Nanobody mutations at the surface of a halobacterial PRC-barrel protein

The nanobody covers a short helix and the adjoining strands and loops of its target, a PRC-barrel domain-containing protein from Halobacteria. This surface combines exposed hydrophobic side chains with lysines and an acidic loop.

Target sequence: MRLSDKDEGKHVVNKAGKKIGMVSRVEGNHAYVDPDPGITDTIKSKLGWGDADEDTYPVDESDIESMDDDEIKLNR

Starting nanobody: EVQLVESGGGLVQPGRSLTLSCAASGFLVEDWVMGWYRQAPGKQRELVAAIWELVTMYADSVKGRFTISRDNAKNSIYLQMNSLRPEDTALYYCAAVAEDSNTLYWGQGTQVTVSS

Numbering is sequential along each chain and follows no antibody scheme. The target helix presents Ile39, Thr40, Thr42, Ile43, Lys44, Lys46 and Leu47. The binder's CDR2 reaches from this helix to target strand residues Ile20, Pro35 and Tyr57 and loop residue Trp49, while CDR1 and CDR3 gather near Lys46.

Nothing here is measured in a laboratory: the structures are computed, and each effect is judged from the modelled interface. Every round mutates the best binder so far, called the parent, and its mutations are discarded unless stated otherwise.

1. G35K and E99G replace a glycine that grazes target Leu47 and a glutamate with a salt bridge to target Lys18 and a backbone hydrogen bond to Lys46. The pair is predicted to weaken binding greatly. No reliable complex emerges, so crowding by lysine and loss of the salt bridge are only possible causes.

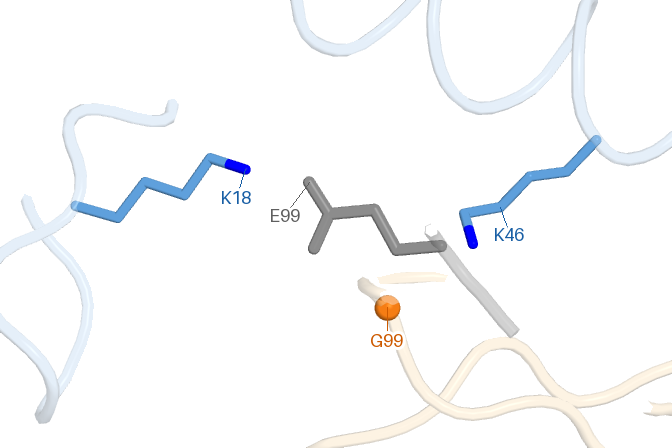
E99G beside target Lys18 and Lys46, with the old side chain gray, the new residue orange and target residues blue. The close-ups each come from a single predicted structure, whose polar contacts are dashed; some don't hold up in repeat predictions, and the text doesn't count them.

2. L54T, Y58M and N102D alter residues that respectively rest against target Ile20, brush Trp49 and hydrogen-bond to Lys46. Together they are predicted to strengthen binding, and the variant becomes the parent. Binder Thr54 hydrogen-bonds to target Tyr57 and contacts Leu74, while Met58 stays peripheral. Binder Asp102 forms a salt bridge with target Lys46. The new polar contacts plausibly outweigh losses elsewhere, including the bridge from Glu99 to target Lys18.

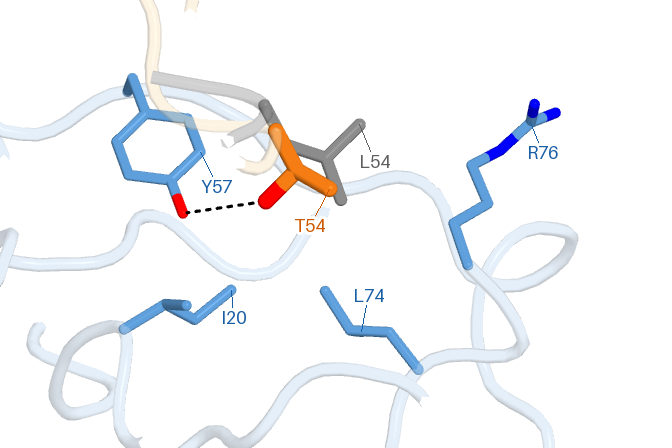
L54T among target Ile20, Tyr57, Leu74 and Arg76.

3. T56P changes a residue that scarcely reaches target Tyr57, and L104M one that skims target Lys46 and Leu47. Binding is predicted to strengthen, and both are carried forward. Proline now lies against Tyr57 and methionine against Leu47. Closer hydrophobic packing is a likely reason, and proline may also stiffen CDR2.

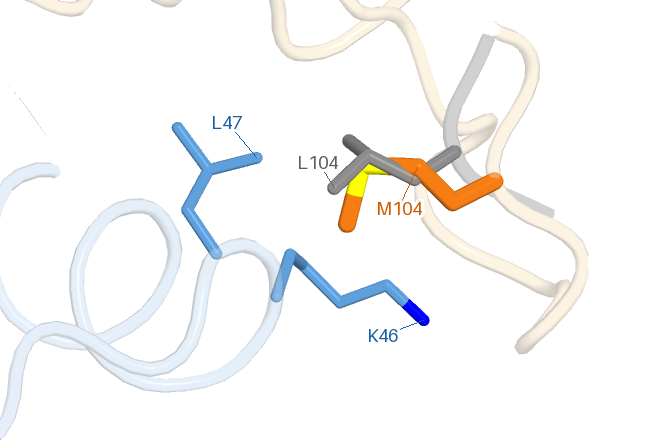
L104M beside target Lys46 and Leu47.

4. V55I enlarges a residue touching target Ile20, Ile39 and Tyr57, while S101G and D102N alter residues holding target Lys46 by a backbone hydrogen bond and a salt bridge. The set is predicted to weaken binding sharply. Isoleucine adds contact with target Pro35, but both links to Lys46 disappear, as does the backbone bond from binder Glu99. Releasing this lysine probably dominates.

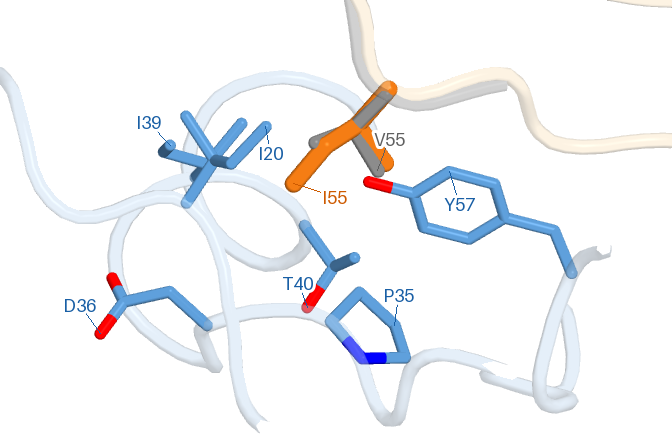
V55I among target Ile20, Pro35, Ile39 and Tyr57.

5. T54L and M58Y revert residues now in only light contact, near target Ile20 and Trp49 respectively, and M104I replaces the methionine against target Leu47. Predicted binding weakens. Leucine meets target Ile20 and Arg76, but the branched isoleucine hardly reaches Leu47, which may contribute to the decline.

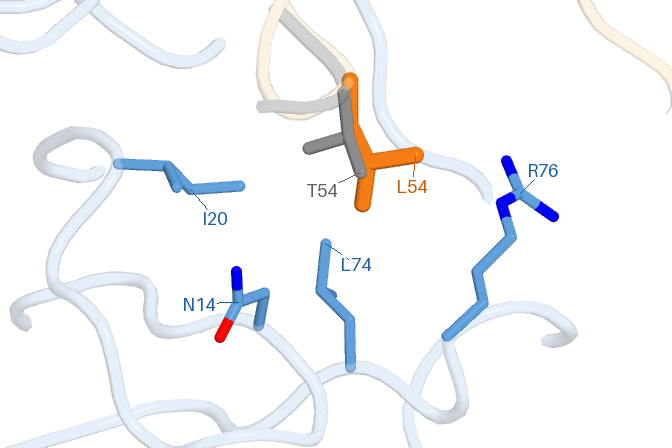
T54L near target Asn14, Ile20, Leu74 and Arg76.

6. V55Y, M57I and M58W change the valine against target Ile20, Ile39 and Tyr57, a methionine spanning target Thr40, Ile43, Lys44, Trp49 and Glu54, and its peripheral neighbour. A large weakening is predicted. The binder cannot be placed with confidence, perhaps because tyrosine is too bulky for the valine's site.

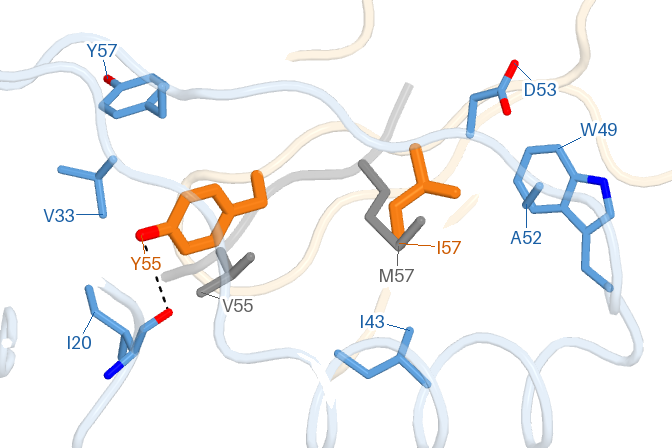
V55Y and M57I with target Ile20, Ile43, Trp49 and Tyr57.

7. W52P removes an aromatic side chain lying across target Ile39, Thr42 and Ile43, while S101T and D102S alter partners of target Lys46. These mutations are predicted to weaken binding severely. No dependable arrangement results, but proline would be expected to cover less of the helix, and serine lacks the charge for a salt bridge.

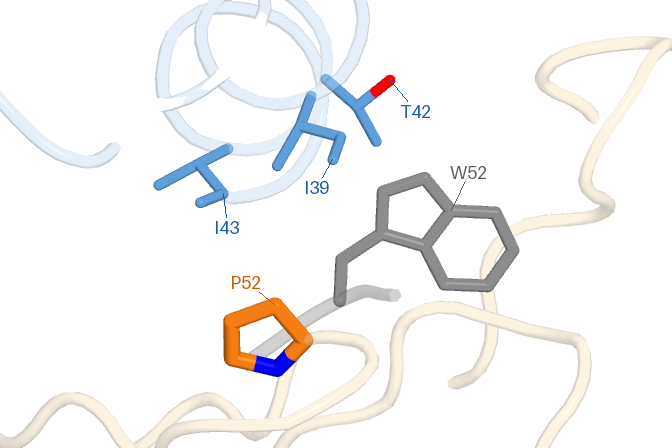
W52P beside target Ile39, Thr42 and Ile43.

8. W52I replaces the same tryptophan, A98Q an alanine grazing target Lys46, and E99D a residue with a backbone bond to that lysine. Binding is predicted to weaken greatly. Aspartate keeps the bond and glutamine remains marginal, but isoleucine loses target Ile39, suggesting that it is too small to span the helix.

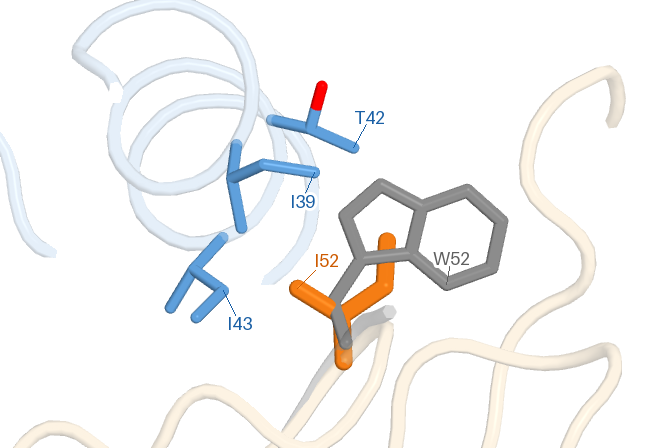
W52I with target Ile39, Thr42 and Ile43.

9. G35F, E53V and D102P replace the glycine near target Leu47, a glutamate touching target Ile39 and paired with Lys18, and the aspartate paired with target Lys46. The prediction is much weaker binding. No convincing complex forms, possibly because both acidic partners are removed and a ring is added where space may be short.

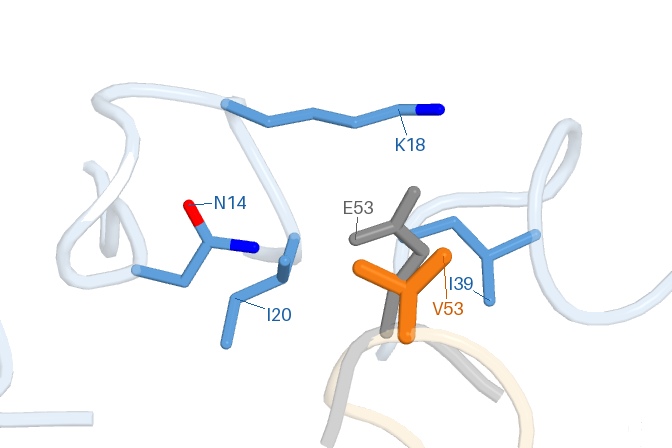
E53V overlaid on the parent's pose, with target Asn14, Lys18, Ile20 and Ile39.

10. W52F trims the aromatic group on the target helix, P56T replaces the proline against target Tyr57, and M58Y changes a residue skimming target Trp49. The combination is predicted to weaken binding markedly. Phenylalanine preserves the helix contacts and tyrosine stays peripheral, whereas threonine scarcely meets Tyr57. Losing proline is thus a plausible cause, although binder Thr54 regains its hydrogen bond to that tyrosine.

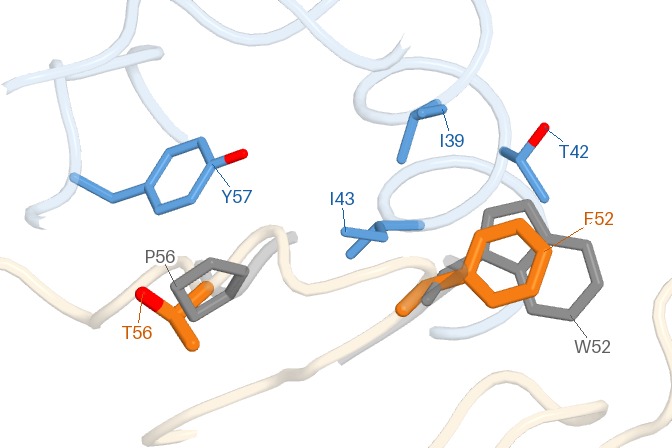
W52F and P56T with target Ile39, Thr42, Ile43 and Tyr57.

11. I51L, E53D and T54I alter an isoleucine brushing target Ile43, the glutamate against target Lys18 and Ile39, and the loosely engaged threonine. They are predicted to weaken binding. Leucine makes no stable contact, while the new isoleucine meets target Ile20 and Arg76. Aspartate keeps the salt bridge and hydrogen-bonds to target Asn14 but loses glutamate's packing, so length may matter alongside charge.

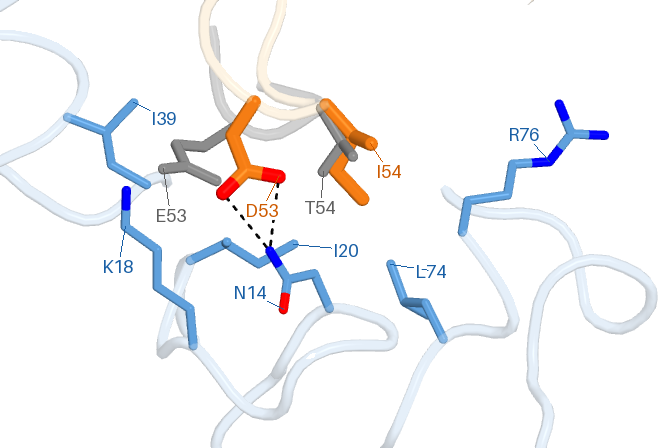
E53D and T54I near target Asn14, Lys18, Ile20 and Arg76.

12. V33F enlarges a valine nestled among target Ile43, Lys46 and Leu47, P56K replaces the proline on target Tyr57, and A98W enlarges the alanine near Lys46. Predicted binding weakens steeply. No trustworthy placement is found; the large rings may crowd the helix, and losing proline may add to the cost.

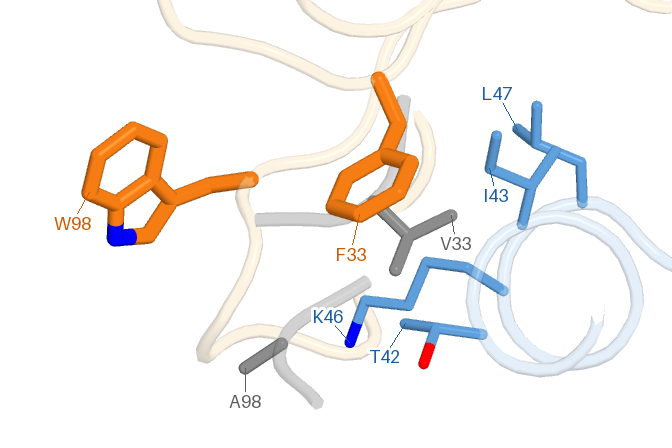
V33F and A98W with target Thr42, Ile43, Lys46 and Leu47.

13. W52F, M57I and S101R change the tryptophan on the target helix, the methionine between that helix and target Trp49, and the serine with a backbone bond to target Lys46. They are predicted to strengthen binding, giving a new parent. Each replacement keeps its predecessor's contacts. Elsewhere, binder Ala59 meets target Trp49, binder Lys63 hydrogen-bonds to the backbone of target Asp53, and binder Glu99 touches target Thr42. The nanobody may sit more snugly, though no single mutation can be credited.

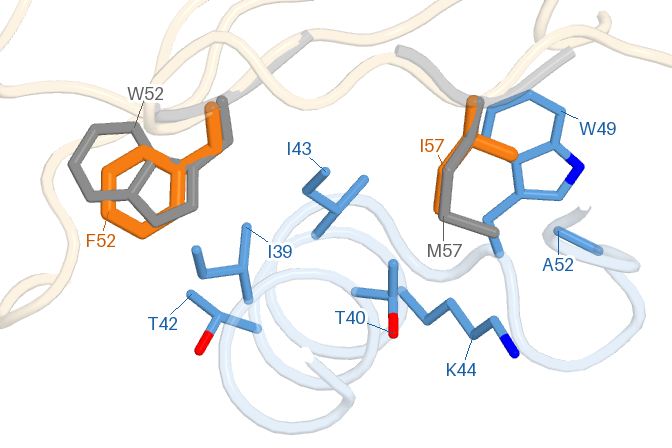
M57I and W52F with target Ile39, Thr42, Ile43, Lys44 and Trp49.

14. F52L, V55Y and R101W replace the ring on the target helix, the valine among target Ile20, Pro35, Ile39 and Tyr57, and the arginine bonded to target Lys46. Binding is predicted to weaken drastically. As in round 6, a variant carrying Tyr55 has no reliable placement, again suggesting limited room.

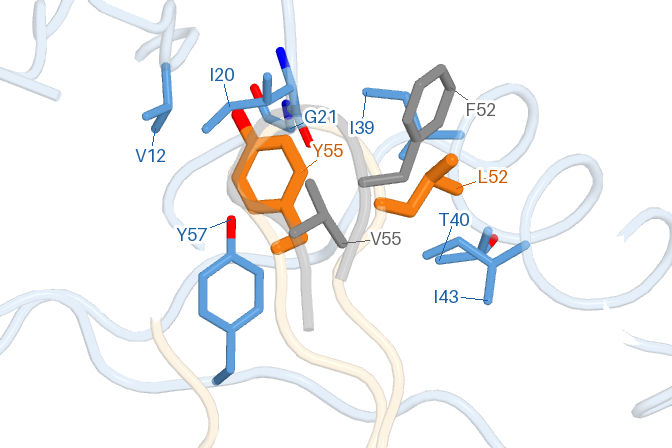
V55Y and F52L overlaid on the parent's pose, with target Ile20, Ile39, Ile43 and Tyr57.

15. P56T, I57M and R101S restore starting residues at sites contacting target Tyr57, the helix and Trp49, and Lys46, respectively. This is predicted to weaken binding greatly. Threonine only grazes Tyr57, methionine misses target Glu54, and the additional contacts of round 13 vanish, consistent with a looser fit.

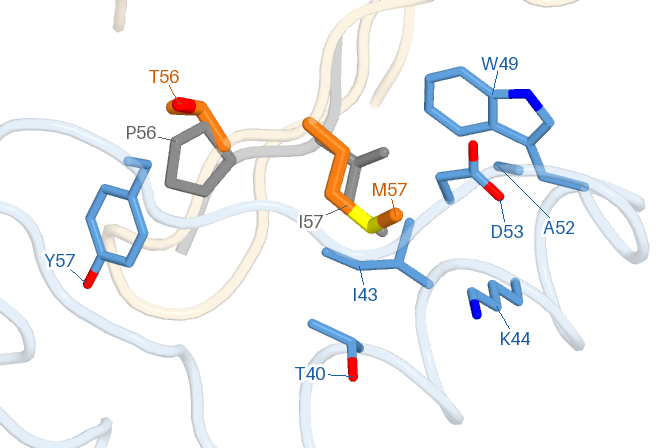
I57M and P56T with target Thr40, Ile43, Trp49 and Tyr57.

16. F52D and T54D put acids in place of the ring across target Ile39, Thr42 and Ile43 and the threonine skimming the target strands and Arg76. Much weaker binding is predicted. Binder Asp52 retains only Ile43, and Asp54 forms no salt bridge with Arg76. Short, charged side chains probably suit this largely nonpolar patch poorly.

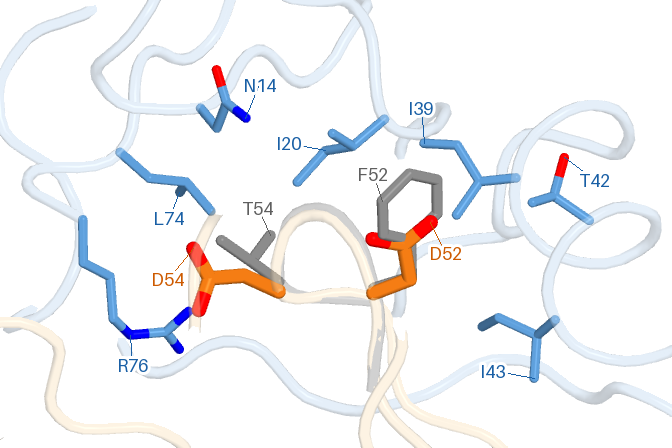
F52D and T54D near target Ile20, Ile39, Ile43 and Arg76.

17. G35Y, E53H and M104N replace a glycine now without stable contact, the glutamate engaging target Asn14, Lys18 and Ile39, and the methionine on target Leu47. The set is predicted to weaken binding severely. No credible complex is obtained, leaving crowding, lost charge and lost packing all possible.

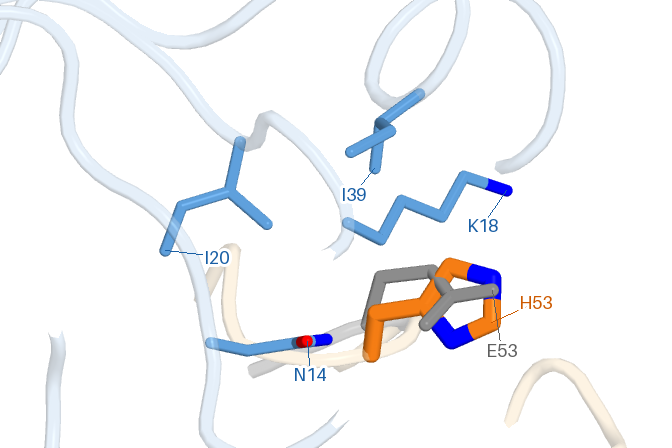
E53H overlaid on the parent's pose, with target Asn14, Lys18, Ile20 and Ile39.

18. V33I and F52D alter the valine and ring that share target Ile43, and R101S changes the arginine bonded to target Lys46. Predicted binding weakens sharply. Isoleucine and serine preserve their sites' contacts, but aspartate loses target Ile39 and Thr42, and binder Ala50 leaves target Trp49. Uncovering the helix is again a likely cause.

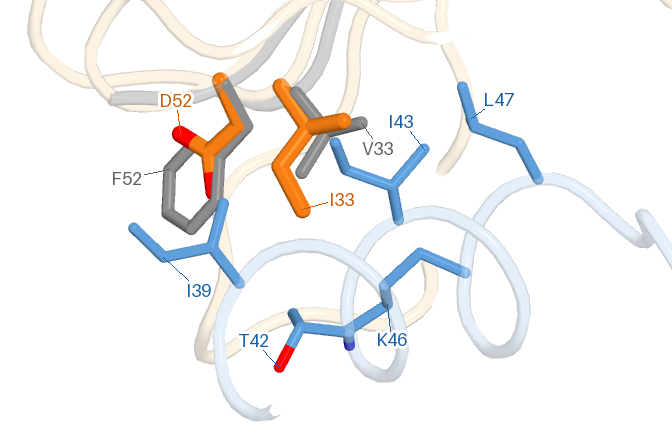
V33I and F52D with target Ile39, Thr42, Ile43, Lys46 and Leu47.

The best design comes from round 13 and carries W52F, L54T, T56P, M57I, Y58M, S101R, N102D and L104M. It is predicted to bind much more strongly than the starting nanobody, with moderate confidence in its modelled interface.

Final nanobody: EVQLVESGGGLVQPGRSLTLSCAASGFLVEDWVMGWYRQAPGKQRELVAAIFETVPIMADSVKGRFTISRDNAKNSIYLQMNSLRPEDTALYYCAAVAEDRDTMYWGQGTQVTVSS

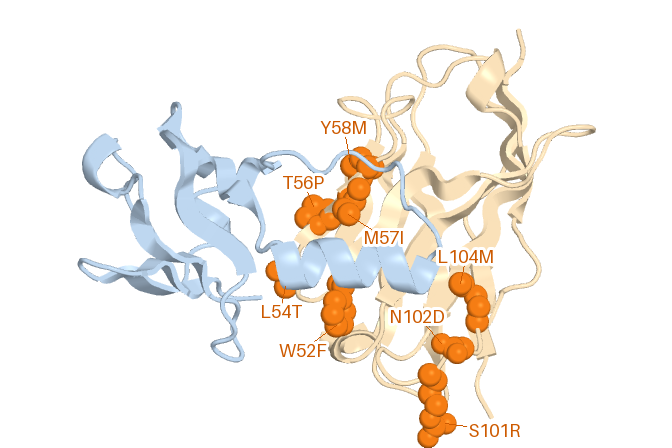
The final complex, with the target pale blue, the binder pale orange and side chains that differ from the start as orange spheres.

The predictions favor fitted hydrophobic cover over the target helix and its surroundings. On the binder, this means Val33, an aromatic ring at position 52 and Ile57 on the helix, compact Val55 and Pro56 by target Tyr57, and Met104 on target Leu47. The framework assists, with binder Tyr37 hydrogen-bonding to the backbone of target Leu47 and the binder's own Leu47 resting on target Trp49.

They also favor acidic partners for two target lysines: binder Glu53 for Lys18 and binder Asp102 for Lys46, the latter supported by backbone hydrogen bonds from positions 99 and 101. They disfavor bulky residues at binder positions 33, 35 and 55, nonaromatic residues at 52, and loss of Pro56 or either salt bridge. Because every round combines mutations, these preferences for single positions remain inferences.